Designing a minibinder for a DUF4430 domain-containing protein

This site on a DUF4430 domain-containing protein poses a mixed chemical problem: it presents an exposed strand edge, a small nonpolar patch, and several acidic side chains along with an arginine. The structures and binding changes described here all come from computation, and none has been measured.

Target sequence: MLNAKAESTAYKVITQDDIDVQTATVTNNGITIKLWKSGHVVNANIRQSGTVSKSGYNSGLATIPEGFRPIEQQLIYYTGIAGSSANGNGKWYIDTDGSVGDFSNTTGSIERNASATWITN

Starting binder, 69 residues: SPPKYRLKFRINPNPGEDTGELEIEVLTQDGKVIVEISSRVRDREHGRELVEEVAKDYKDVEIIELPEQ

Folding the sequences together gives this model.
């Protein structure tokens, strides 16, 4: 009885903030990032359409809002799709300050899609 | 000069509860919505705290509270 009662009174109170899903959508420079956060876990769907004018790194595509930022840099790999065919590979990188950038190894009009999950503060 | 960003928010109370539904939009000068956030909040104070956290990302932002719906 005493141990069970003591364990009952020592339990953590879970608030709505601990379990509710927060959402965000970031839209900029042809990228759309949809975010779902529950607790410290963020799930992301990332879509980017349009033309890659040069291969290589591009920074400053978007900024993930505070509260949804990863605790460590995320690398999110994708295959580019042109029409119905694969065209090139790349990645998005999301830094701890919310900065979003891209690397593409090809040029042209490509659709890029991926999902990811990360830990936030 | 006009602010570079506007942050519009609304807190709609949930019937029969202390909680509410917070919605935030961040807009550029030309009216383009770049961020949308939806969150349940414990009360109005919690909602305003979250608004302030989001606003910290934007130098030169005007914060605008919208009426309840």
């Amino acid at each position: 009885m005493l141990n069970a009662k003591a364990e009952s009174t020592a339990y953590k109170v879970i608030t709505q903030d601990d379990i509710d899903v927060q959402t965000a959508t970031v839209t900029n420079n042809g990228i759309t990032i949809k975010l779902w956060k529950s607790g410290h876990v963020v799930n992301a769907n990332i879509r980017q359409s349009g033309t890659v004018s040069k291969s290589g790194y591009n920074s400053g595509l978007a900024t993930i809002p505070e509260g949804f930022r990863p605790i460590e840099q995320q690398l999110i790999y994708y295959t580019g799709i042109a029409g119905s065919s694969a065209n090139g590979n790349g990645k998005w990188y999301i830094d701890t300050d919310g900065s979003v950038g891209d690397f593409s190894n090809t040029t042209g009009s490509i659709e890029r899609n991926a999902s990811a999950t990360w830990i936030t503060n | 000069s006009p602010p570079k960003y506007r942050l519009k928010f609304r807190i709609n109370p949930n019937p029969g509860e202390d909680t509410g539904e917070l919605e935030i939009e961040v807009l550029t000068q030309d009216g383009k919505v770049i961020v949308e956030i939806s969150s349940r909040v414990r009360d109005r104070e919690h909602g305003r705290e979250l608004v302030e956290e989001v606003a910290k990302d934007y130098k030169d932002v005007e914060i605008i509270e919208l009426p309840e719906q």

Residues belong to the binder unless marked as the target's. The binder's third strand pairs with the target's edge through backbone hydrogen bonds from Ile34, Glu36 and Ser38 to target Thr27, Thr25 and Thr23. Its helix lies beside the target loop carrying Glu66 and Arg69. Each mutant is made from, and compared with, the baseline, meaning the best design so far.

1. What does E49A+D57P do to the starting design? Prediction: a large loss. In the helix, Asp57 has a salt bridge to target Arg69 and a hydrogen bond to the backbone of target Glu66, while Glu49 has no lasting contact. The mutant cannot be placed reliably. Proline removes the charge and may distort the helix, making it the likelier cause.

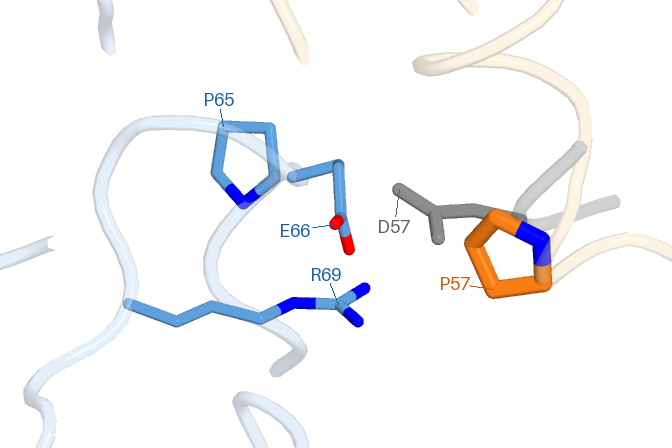
D57P near target Pro65, Glu66 and Arg69, with the old side chain gray, the new one orange and target residues blue. These views use one predicted model apiece and draw its polar contacts as dashes; the text counts only contacts that most of the models share.

2. How does K32R+E36Q fare? Prediction: tolerated, with no clear change. Loop residue 32 only grazes target Asn28 either way. Gln36 keeps the bond to target Thr25, which uses backbone atoms.

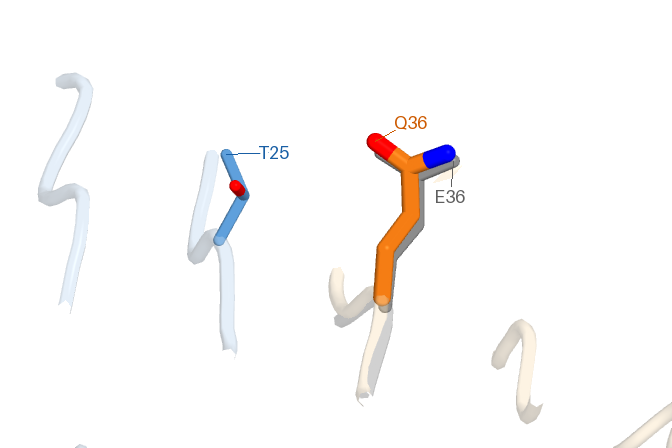
E36Q beside target Thr25.

3. What follows from H46R+D57Q? Prediction: a poorer binder. In the baseline helix, His46 brushes target Asp17 and Asp57 pairs with target Arg69. Neutral glutamine cannot form that salt bridge, a plausible cost, but the mutant's placement is uncertain and Arg46 may contribute.

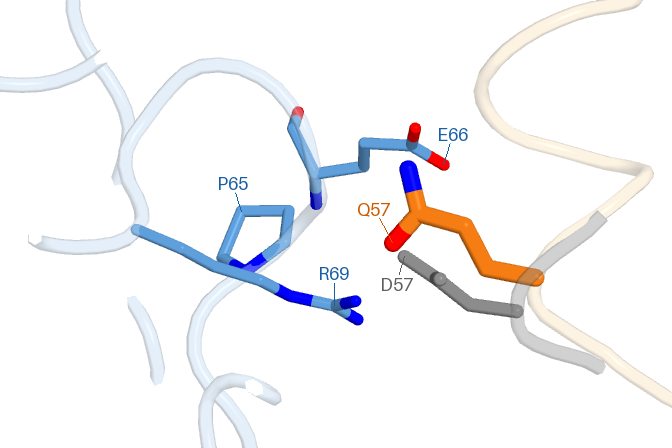
D57Q near target Pro65, Glu66 and Arg69.

4. What about S39D+R40E in the pairing strand? Prediction: severely damaging. Ser39 hydrogen-bonds to target Gln22, and Arg40 forms a salt bridge with target Asp20. No dependable complex emerges for the mutant, whose new carboxylates probably repel this acidic region.

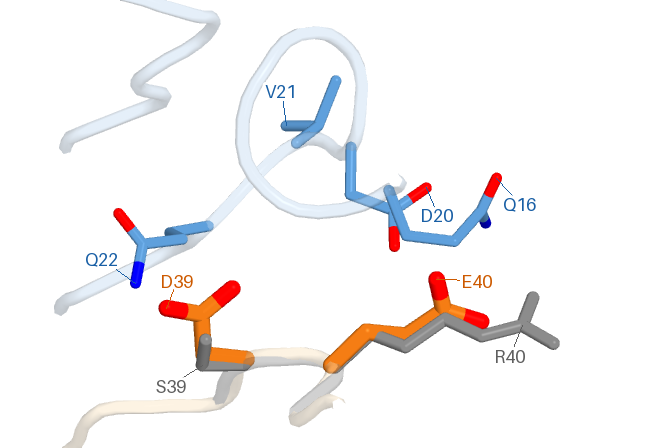
S39D+R40E overlaid on the baseline pose, near target Gln16, Asp20 and Gln22.

5. How does K32L+I34T compare? Prediction: a much weaker binder. Lys32 only skims the target, whereas Ile34 bonds to target Thr27 at one end of the paired strand. Threonine could make the same backbone bond, and with no trustworthy model of the complex, the contacts leave this loss unexplained.

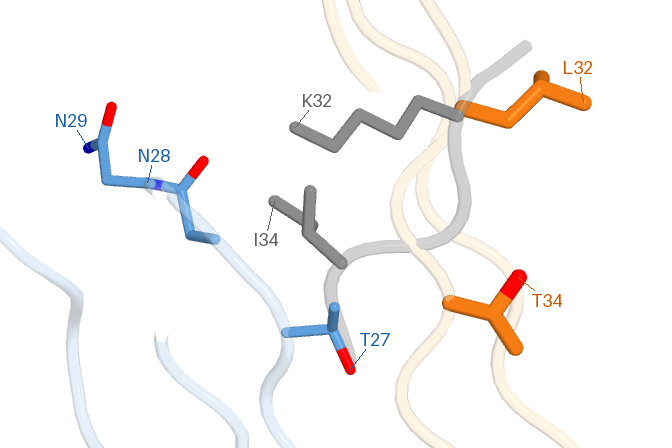
K32L+I34T overlaid on the baseline pose, near target Thr27, Asn28 and Asn29.

6. What is the effect of K32R+E36I? Prediction: essentially no change. Arg32 lightly touches target Asn28, and Ile36 retains the backbone bond to target Thr25. Position 36 appears to accept charged, polar and nonpolar side chains.

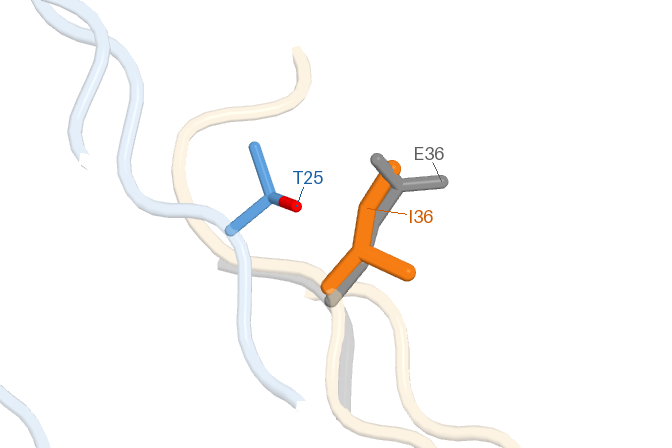
E36I beside target Thr25.

7. What comes of E45A+E68P? Prediction: neither gain nor loss. Helix position 45 and tail position 68 make no persistent target contact before or after, which probably explains their tolerance.

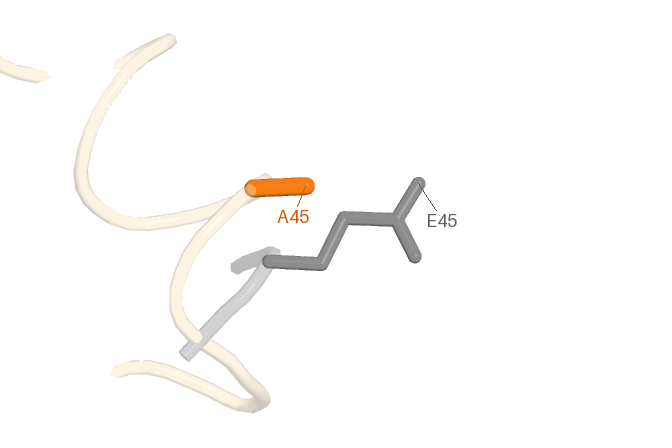
E45A, with no target residue near enough to draw.

8. How does E17R+E53R fare? Prediction: a better binder. Loop position 17, previously unengaged, gains a salt bridge to target Asp17. In the helix, Arg53 packs against target Glu66, where Glu53 brings like charges together. Arg40 also gains contact with target Asp17. Both charge reversals plausibly suit this acidic surface, and they carry forward together as the new baseline.

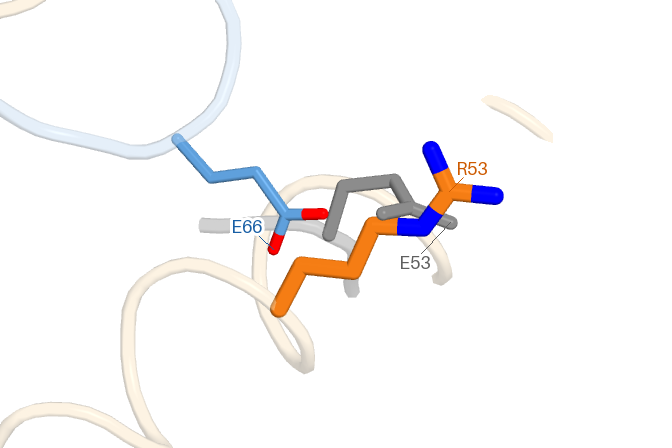
E53R beside target Glu66.

9. What does I34V+I37F do in the strand? Prediction: a loss. Val34 keeps the backbone bond to target Thr27. Ile37 rests on target Pro65, but Phe37 meets target Phe68 instead, and Arg40 loses its packing and salt bridge with target Asp17. The bulkier ring may shift the interface.

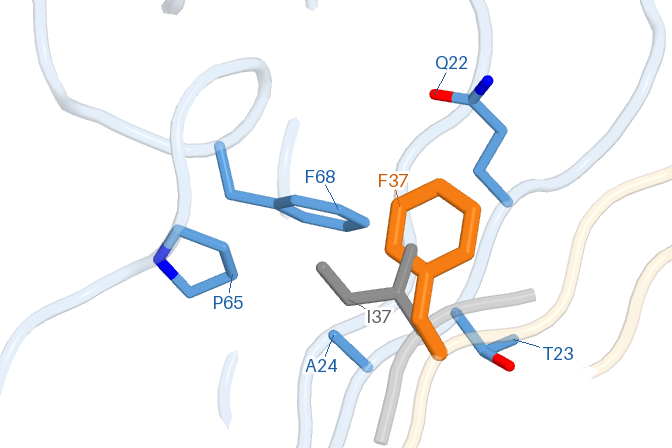
I37F among target Gln22, Ala24, Pro65 and Phe68.

10. What about the loop substitutions R17Y+V33A? Prediction: a weaker binder. Tyr17 gives up the salt bridge to target Asp17, and Arg40 loses that partner too. Position 33 grazes target Thr27 either way, so the missing positive charge is the likelier explanation.

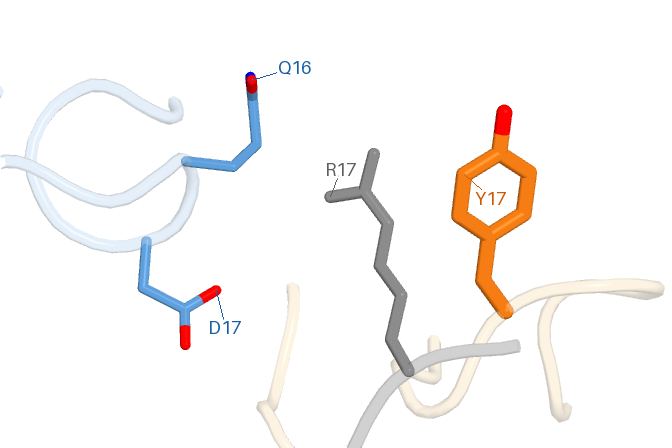
R17Y near target Gln16 and Asp17.

11. What follows from D43S+L50W? Prediction: advantageous. Leu50 in the helix has no stable target contact, but the larger Trp50 hydrogen-bonds to the backbone of target Glu66. Loop position 43 stays unengaged, so the reach of tryptophan's ring NH probably accounts for the gain. Both substitutions enter the baseline.

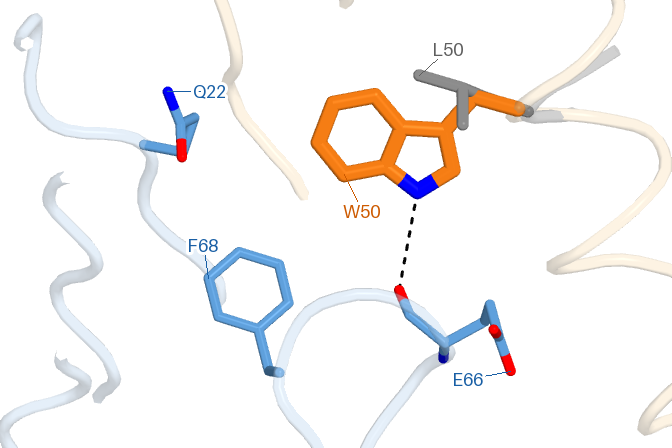
L50W near target Gln22, Glu66 and Phe68.

12. How does R53Y+D57E compare? Prediction: a far poorer binder. Arg53 lies against target Glu66 and Asp57 pairs with target Arg69, while the mutant finds no convincing position. Tyrosine removes a complementary charge and glutamate lengthens the acidic side chain, so either could disturb the helix's fit.

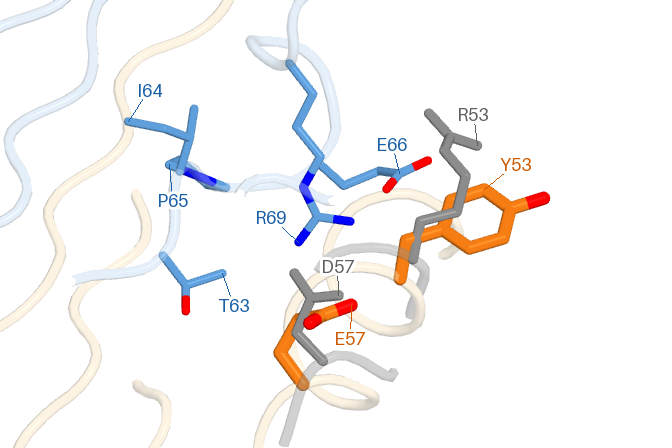
R53Y+D57E near target Thr63, Glu66 and Arg69.

13. What is the effect of E36L+R40Q? Prediction: damaging. Leu36 preserves the backbone bond to target Thr25. Gln40 touches target Asp20 but lacks arginine's salt bridges to target Asp17 and Asp20. Given the earlier tolerance at position 36, the lost charge is probably responsible.

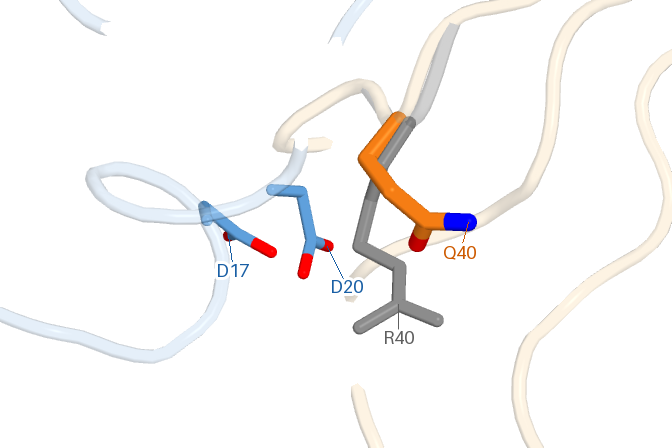
R40Q near target Asp17 and Asp20.

14. What comes of V35D+S39L? Prediction: a large loss. In the baseline strand, Val35 sits against target Pro65 and Ser39 against target Gln22. The mutant's binding geometry is unresolved. Aspartate may bury a charge on a nonpolar patch, and leucine may crowd a tight space.

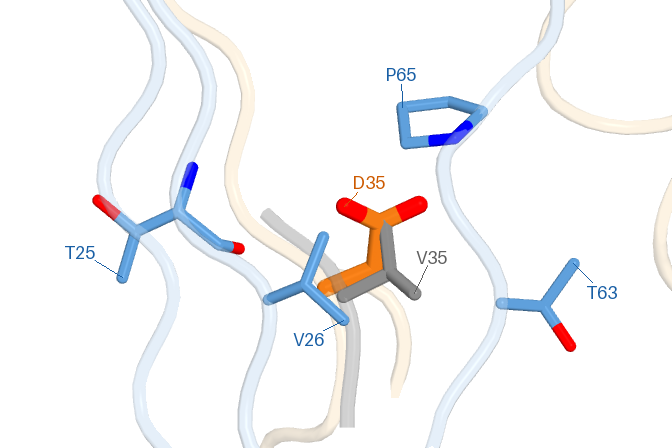
V35D near target Val26, Thr63 and Pro65.

15. How does E23D+E49A fare? Prediction: tolerated, with binding about level. Neither position 23, in the second strand, nor helix position 49 engages the target before or after. This supports proline as the source of the loss in mutant 1.

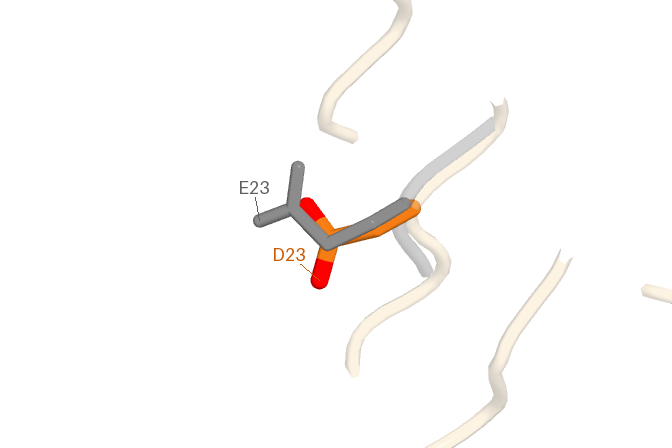
E23D, with no target residue within drawing range.

16. What does I34Q+R53Y do? Prediction: a much weaker binder. Ile34 pairs with target Thr27 and Arg53 contacts target Glu66, but the mutant's contacts cannot be assigned with confidence. A polar residue at 34 and tyrosine at 53 have each accompanied a large predicted loss before, and neither is tested alone.

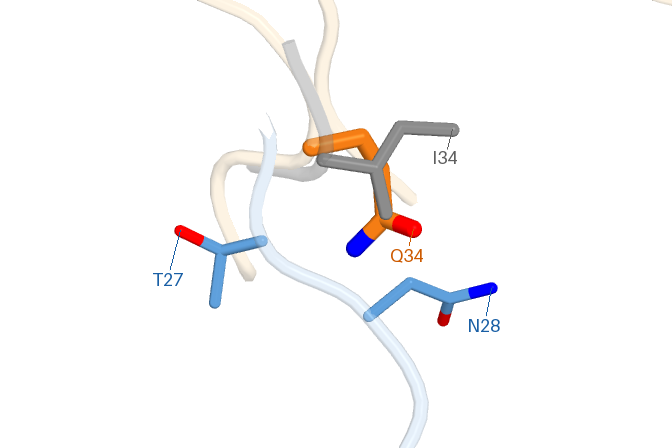
I34Q near target Thr27 and Asn28.

17. What about K32R+S39A? Prediction: a gain. Arg32 brushes target Thr27 and Asn28, where the baseline's lysine makes no regular contact. Ala39 packs against target Gln22 as serine does. Since earlier K32R mutants change little, alanine may be the contributor, though the contacts offer no clear reason. Both join the baseline.

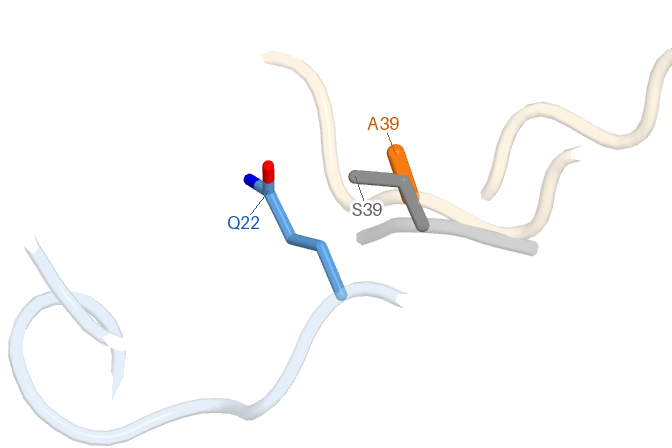
S39A beside target Gln22.

18. What follows from Q29R+D57P? Prediction: severely damaging. Loop position 29 remains out of contact. Asp57 packs against target Thr63 and bridges to target Arg69, whereas Pro57 only grazes that arginine. Trp50 loses its hydrogen bond, and new packing of Trp50 on target Phe68 and Ile37 on target Ala24 apparently cannot compensate.

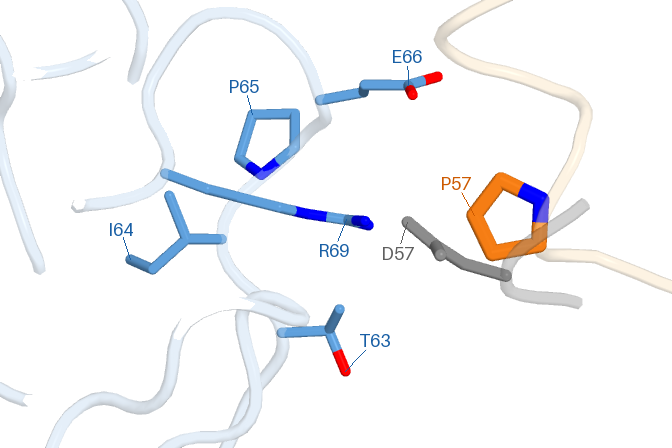
D57P in the Q29R+D57P mutant, near target Thr63, Glu66 and Arg69.

19. How does N14I+D57P compare? Prediction: a far poorer binder. Loop position 14 is unengaged either way. Pro57 loses aspartate's contacts with target Thr63 and Arg69, and Trp50 again trades its hydrogen bond for packing on target Phe68. The same outcome with different partner substitutions strongly implicates D57P.

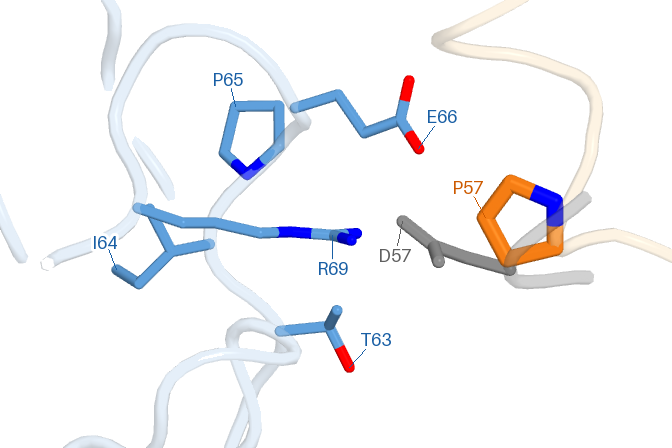
D57P in the N14I+D57P mutant, near target Thr63, Glu66 and Arg69.

The best design overall is mutant 17, which carries E17R+K32R+S39A+D43S+L50W+E53R. It is expected to be a much stronger binder than the starting design, and its interface is modelled with confidence.

Final sequence: SPPKYRLKFRINPNPGRDTGELEIEVLTQDGRVIVEISARVRSREHGREWVERVAKDYKDVEIIELPEQ

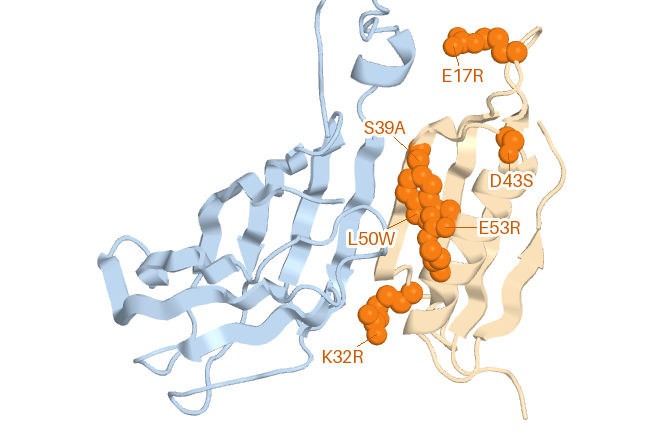
The whole final complex, with the target pale blue, the binder pale orange and side chains that differ from the start as orange spheres.

Against this target, the predictions favor a strand that pairs through the backbone at positions 34, 36 and 38. Position 36 appears permissive, while isoleucine is the safest choice at 34. Between them, aliphatic Val35 and Ile37 cover target Pro65, and just beyond, a small residue such as Ala39 fits against target Gln22.

They also favor matched charges around that strand: arginines at 17 and 40 for the target's Asp17 and Asp20 region, arginine at 53 for target Glu66, and aspartate at 57 for target Arg69. Tryptophan at 50 adds a hydrogen bond to the target's loop backbone.

Because the substitutions come in pairs, individual effects remain inferences. With that limit, the predictions argue against replacing Asp57, especially with proline, removing positive charge at 17, 40 or 53, placing acids at 35 or 39, making 34 polar, or adding bulk at 37 or 39.